Swaps in a minibinder against Protease II

The binder covered a stretch of beta strands and adjoining loops on Protease II from Enterobacteriaceae, a surface of aromatic and aliphatic side chains with several basic residues among them. The starting design, a 66-residue minibinder, met it with its first and third helices.

Target sequence: MGGMAITPDNTIMALAEDFLSRRQYGIRFRNLETGNWYPELLDNVEPSFVWANDSWTFYYVRKHPVTLLPYQVWRHAIGTPASQDKLIYEKKTIPITSACIKRPRSTM

Starting binder: PNEFDKFVRKYRSLINFFFRVFGLSPSLRERFYELLRRKFEEASSEDPKDEDFLIEVMFEFDDLIQ

Here is the predicted structure of the unmutated complex.
């Protein structure tokens, strides 16, 4: 189970695939004009994404490793290494119960 | 349609994506548009009203509702 999205100019396809049926999605990109795949892989991501209007910028989601809820939005430029992707939004809200974990005062 | 309405139409997909992914209520969505309009009207004519402008408003909105 995964998902697919095509750029507004119909030139690039994003494809999300679940490797090994472990709900560990990877996103790859295919140039629809040449039929070739771009070399990068966005690994361990949610299958929630959207193309920017420029047909070259891609927004995708990573989930929190503990809560498993969407918590980060990332930006990818097609044809660049995934290591260069930019974190553009991260939900800051911490449940109120986390506020009950107070750091003890340090006595030196 | 005015320039703000054109801006919202241009970036509607990205705006709606953020709303859906982070589960914003209809009332919070309306409050977001109120903030976005104010920032749009206050912005200098020399500043680009682009995706980064929109994203910064989203960050500011998140801070306001915390």
């Amino acid at each position: 189970m995964g998902g697919m999205a095509i750029t507004p100019d119909n030139t690039i396809m994003a494809l999300a695939e679940d490797f090994l049926s472990r709900r560990q999605y990877g996103i790859r990109f295919r140039n629809l004009e040449t039929g070739n795949w771009y070399p990068e892989l966005l690994d361990n991501v949610e299958p929630s994404f959207v193309w920017a209007n420029d047909s070259w910028t891609f927004y995708y989601v990573r989930k929190h490793p503990v809560t498993l809820l969407p918590y980060q939005v990332w930006r990818h430029a097609i044809g660049t290494p995934a290591s260069q992707d930019k974190l553009i939004y991260e939900k800051k809200t911490i449940p109120i119960t986390s506020a009950c974990i107070k750091r003890p005062r340090s006595t030196m | 349609p005015n320039e703000f309405d054109k801006f919202v139409r241009k970036y509607r997909s990205l705006i709606n994506f953020f709303f859906r992914v982070f589960g914003l209520s209809p009332s919070l969505r309306e409050r977001f548009y109120e903030l976005l309009r104010r920032k749009f009207e206050e912005a200098s004519s020399e500043d680009p009203k682009d995706e980064d402008f929109l994203i910064e408003v989203m960050f500011e909105f998140d801070d306001l509702i915390q």

All structures and outcomes here were predicted by computer, and none was tested experimentally. Each variant carried one swap in the binder and was compared with the reference, the best design up to that point.

The Y11S variant's predicted affinity stayed level with the reference, which was kept. Y11, in the first helix, had only grazed the target's N53, and serine made no lasting contact, so the ring apparently contributed little.

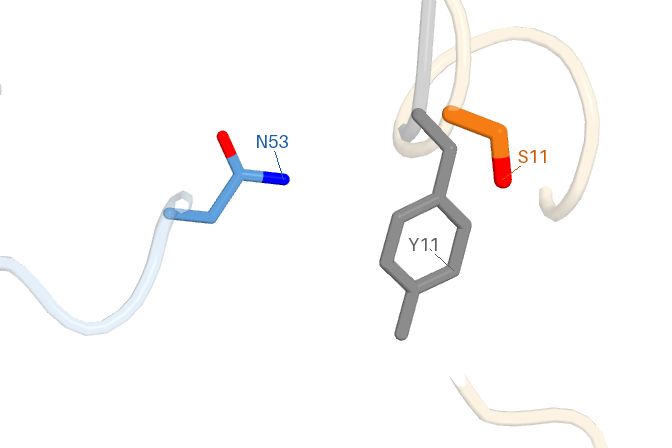
Y11S near target N53, with the old side chain in gray, the new one in orange and target residues in blue. Each close-up shows one of several predicted models, with close polar atoms joined by dashes; the description keeps to bonds found in a majority of the models.

All told, the D62E variant was predicted to bind no differently, and it was set aside. In the third helix, D62 had packed against the target's Y89 and hydrogen-bonded to it. The longer glutamate kept only the packing, suggesting that this hydrogen bond was dispensable.

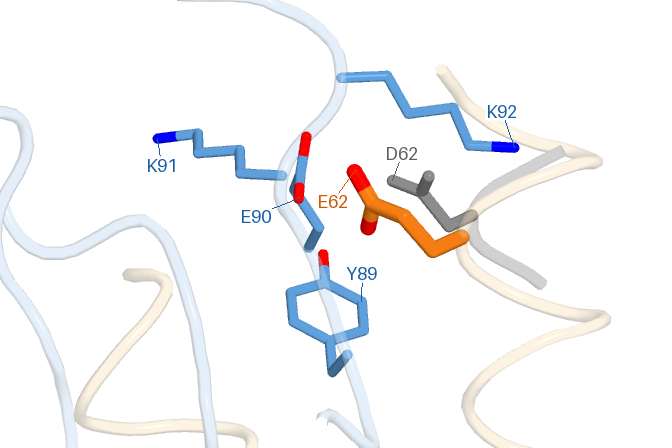
D62E with target Y89, E90, K91 and K92.

E51F was likely detrimental to binding in the model. E51, also in the third helix, had both touched and hydrogen-bonded to the target's Y59. Phenylalanine lay against target Y59 and I88 but could not make that bond, and the backbone hydrogen bond from binder K10 to target N53 also disappeared. Added hydrophobic contact apparently did not repay the polar losses.

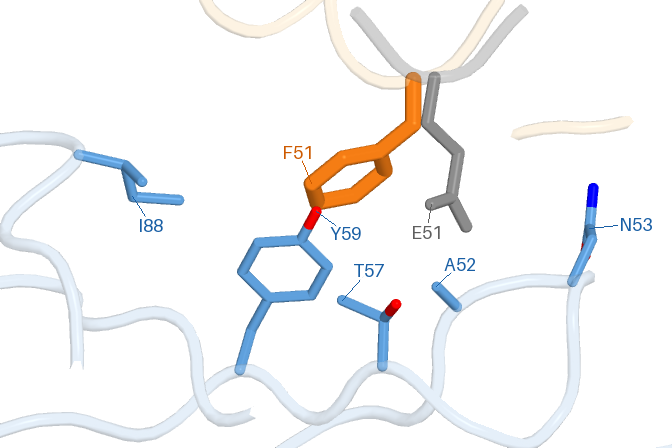
E51F with target A52, N53, T57, Y59 and I88.

When L14N was introduced, predicted binding weakened sharply. L14 had rested against the target's Y59 from the first helix, and with asparagine the binder could not be placed reliably. A polar amide was probably a poor substitute for leucine against an aromatic ring.

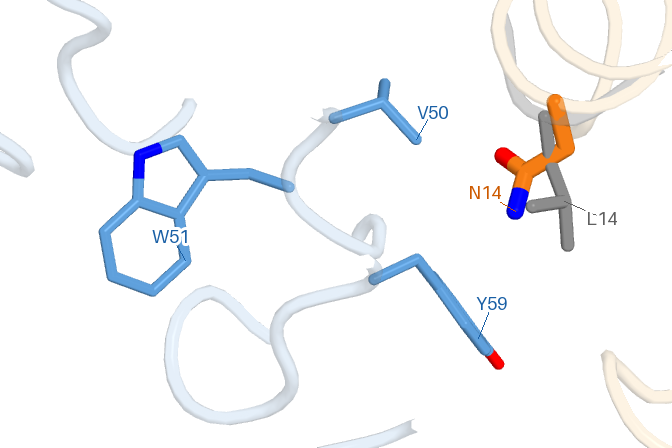
L14N with target V50, W51 and Y59.

F18S was examined next, and computed binding was greatly diminished. F18, one helical turn further on, had leaned on the target's Y89, whereas serine held no stable contact. The small polar side chain presumably left that space unfilled.

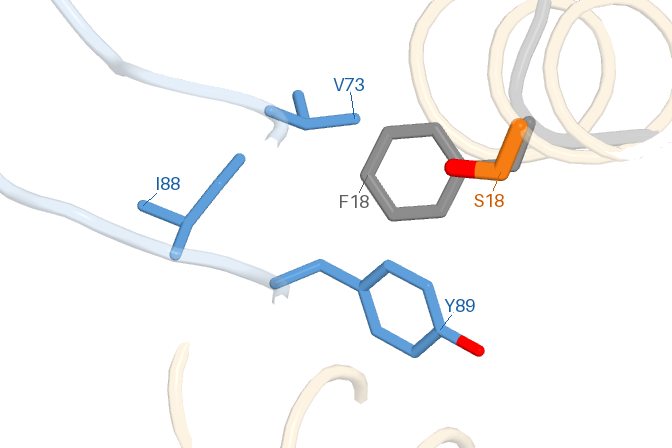
F18S with target V73, I88 and Y89.

The F17R variant's predicted affinity sank far below the reference. F17 had reached from the first helix into a largely nonpolar patch formed by target S48, F49, V50, V61 and V73. Arginine gave no trustworthy binding arrangement, plausibly because burying a charge there was too costly.

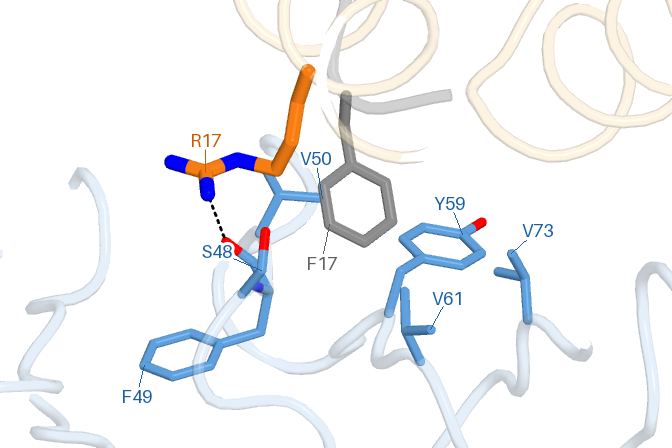
F17R with target S48, F49, V50, Y59, V61 and V73.

Overall, the Q66E variant was predicted to bind more weakly. The binder's terminal Q66 had touched target T93, and glutamate lay against target K92 instead. No salt bridge appeared despite the opposite charges, and this small shift did not clearly explain the loss.

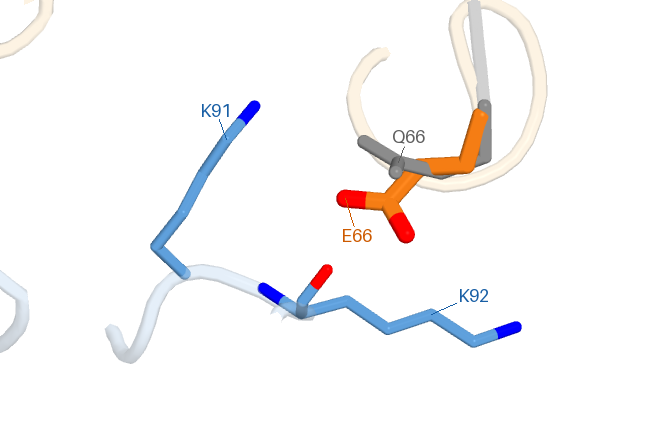
Q66E with target K91 and K92, the old binder overlaid on the new pose.

In the model, L14P was strongly detrimental to binding, and the starting design remained the reference. Leucine's contact with target Y59 again gave way to an uncertain placement of the binder. Like asparagine, proline lacked leucine's nonpolar reach, and it may also have distorted the helix.

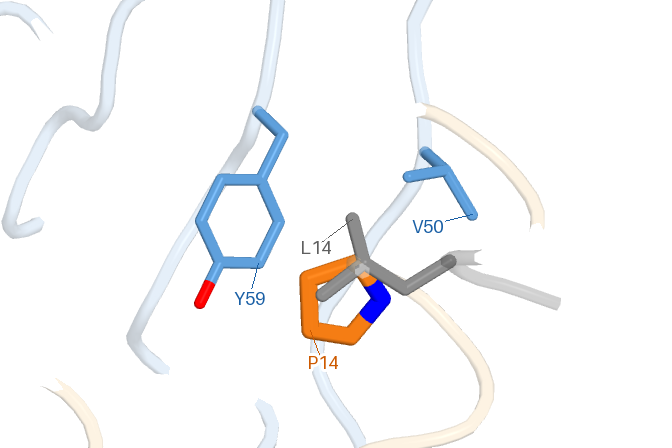
L14P with target V50 and Y59.

With F59Q introduced, predicted binding improved, and this variant became the reference. The binder's F59, in the third helix, had covered target I88 and Y89. Glutamine kept the Y89 contact and added a hydrogen bond to the backbone of target E90, suggesting that an amide suited the exposed strand backbone better than a ring did. Elsewhere, binder E51 formed a salt bridge with target R75, binder M58 reached target Y89 and binder F22 reached target P70, while binder I55 left target Y59. These adjustments may have contributed.

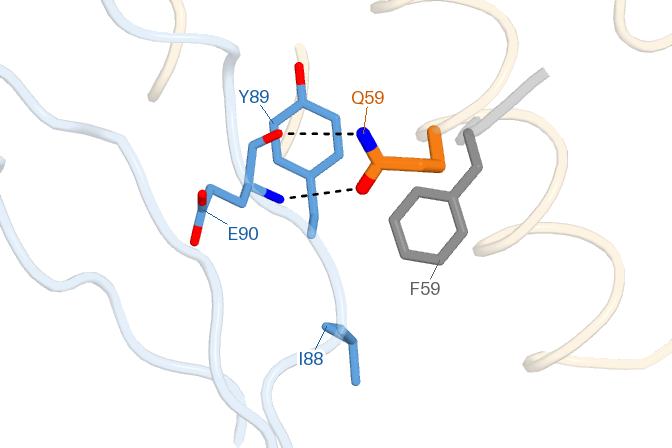
F59Q with target I88, Y89 and E90.

F17H was examined on this background and greatly diminished computed binding. Histidine hydrogen-bonded to target S48 and still touched F49 and V50, but lost phenylalanine's contacts with target Y59, V61 and V73. The binder's recently gained M58 contact and Q59 hydrogen bond also vanished. The smaller, polar ring seemed a poor fit for the patch.

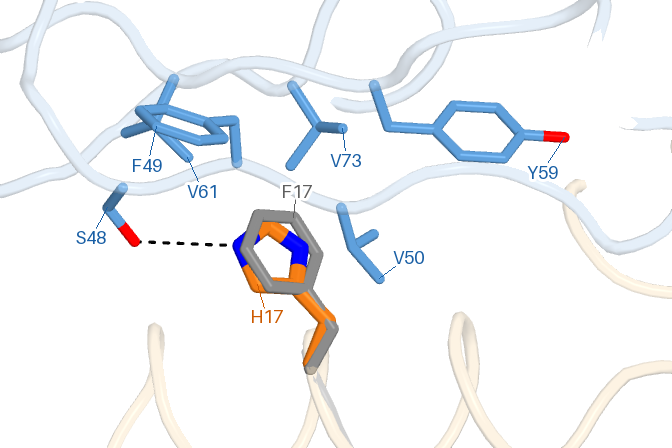
F17H with target S48, F49, V50, Y59, V61 and V73.

The F17Y variant's predicted affinity fell far below the reference. Tyrosine retained all of phenylalanine's contacts, added target Y60 and hydrogen-bonded to the backbone of target S48 and V61, so the contacts alone did not explain the result. Burying the hydroxyl may have cost more than its bonds returned, consistent with the other polar swaps here.

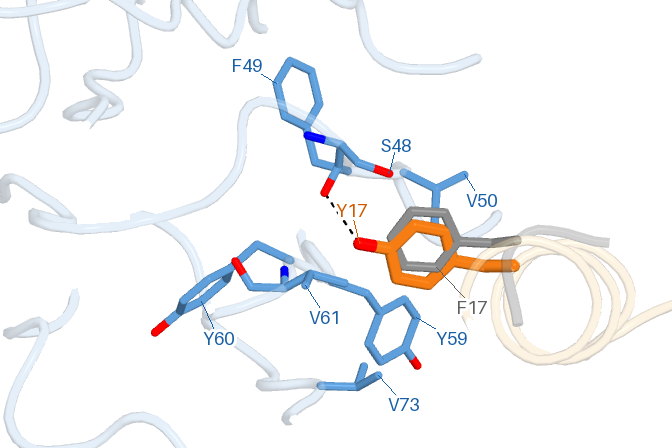
F17Y with target S48, F49, V50, Y59, Y60, V61 and V73.

On balance, the F18W variant was predicted to bind more strongly, and it was carried forward with F59Q. Tryptophan lay against target Y89 as phenylalanine had, and binder S13 gained a hydrogen bond to the backbone of target W51. Taken with the serine result, this suggested that the position rewarded a broad aromatic surface.

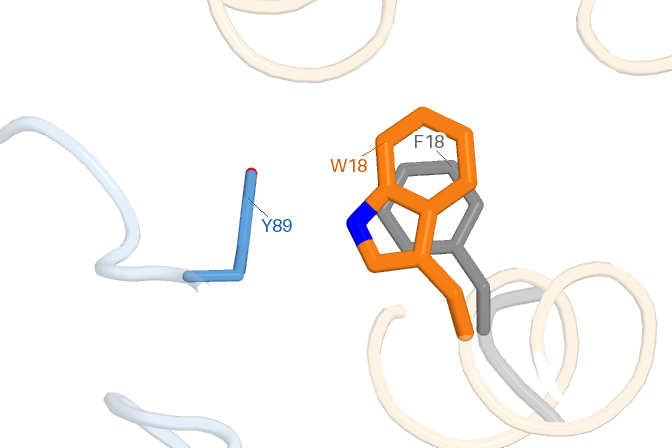
F18W with target Y89.

F17L was likely neutral for predicted binding, so phenylalanine stayed. Leucine kept the contacts with target S48, F49, V50, Y59 and V61, giving up only Y60. Since arginine, histidine and tyrosine had all fared badly, the patch appeared to need a sizeable, wholly nonpolar side chain, though not necessarily a ring.

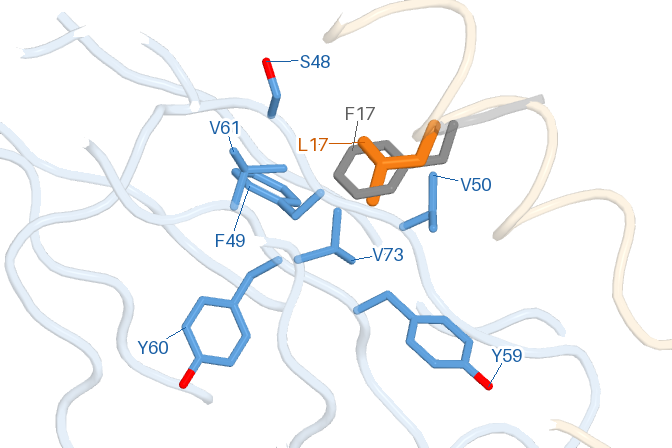
F17L with target S48, F49, V50, Y59, Y60, V61 and V73.

When E51K was introduced, modelled binding weakened greatly. Glutamate had hydrogen-bonded to target Y59 and paired with target R75. Lysine lost both interactions and put a positive charge beside that arginine. The bond from binder S13 to target W51 and a salt bridge from binder D52 to target K86 went too. Repulsion probably compounded the loss of polar bonding already seen with phenylalanine.

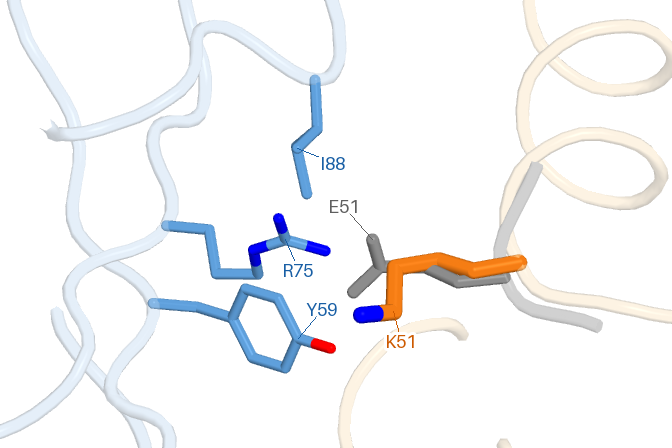
E51K with target Y59, R75 and I88.

I55A was examined, and computed binding was enhanced, making this variant the reference. Alanine touched target I88 from the third helix, as isoleucine had. Binder E51 now reached I88 as well, while binder L14 lost it and binder D62 lost a hydrogen bond to the backbone of target K92. The smaller side chain may have let the helix settle more comfortably, but the contacts gave no clear cause.

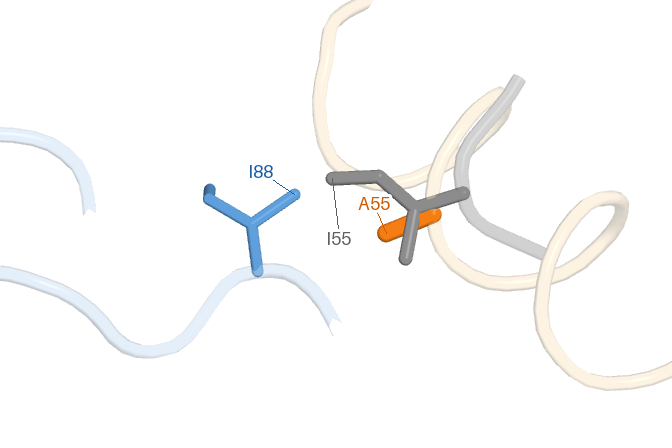
I55A with target I88.

The P26S variant's predicted affinity held level with the reference, and the swap was not kept. Neither residue at this second-helix position had a stable contact with the target. Binder D62 regained its bond to the backbone of target K92, with no evident benefit.

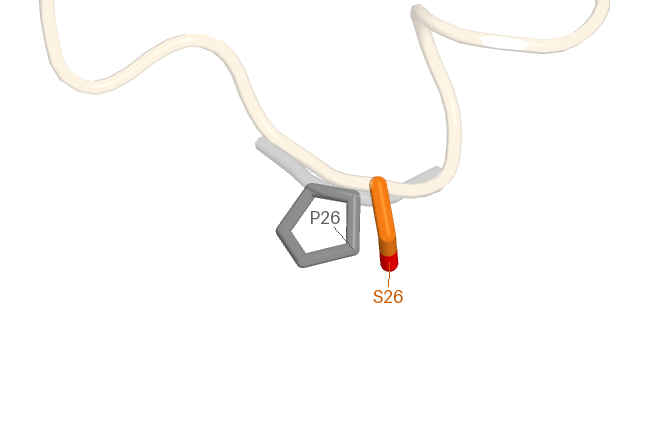
P26S, with no target residue close enough to be drawn.

Taken as a whole, the F22L variant was predicted to bind much more weakly. From the first helix, F22 had spanned target P70, Y71, V73, Y89 and K91, whereas leucine reached only Y89. Nonpolar character alone had sufficed at binder position 17, but this site seemed to need the ring's breadth.

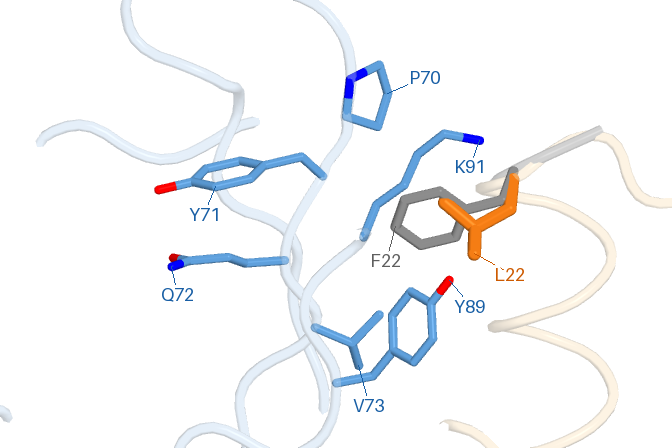
F22L with target P70, Y71, Q72, V73, Y89 and K91.

The best design was the last reference, F18W+I55A+F59Q. It was predicted to bind far better than the starting design, and its interface was modelled with confidence.

Final binder: PNEFDKFVRKYRSLINFWFRVFGLSPSLRERFYELLRRKFEEASSEDPKDEDFLAEVMQEFDDLIQ

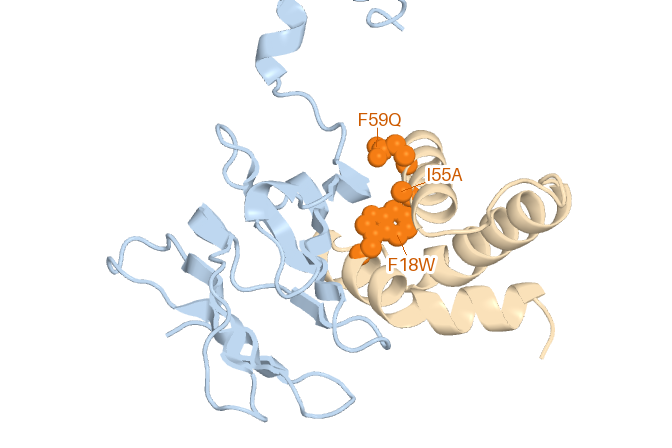
The final complex, with the target in pale blue, the binder in pale orange and the side chains that differ from the start as orange spheres.

Against this target, the predictions favored a hydrophobic face on the binder's first helix. That meant leucine at 14 against target Y59, phenylalanine or leucine at 17 in the patch around target F49, V50 and V61, a large aromatic at 18 against target Y89, preferably tryptophan, and phenylalanine at 22 between target P70 and K91. On the third helix they favored glutamate at 51 for target Y59 and R75, a small alanine at 55 over target I88, and glutamine at 59 for the backbone of target E90. Binder positions 11, 26 and 62 tolerated the swaps tried. The predictions argued against polar or charged groups at binder position 17, even ones that formed hydrogen bonds, and against asparagine or proline at 14, shrinking 18 or 22, glutamate at 66, and phenylalanine or especially a positive charge at 51.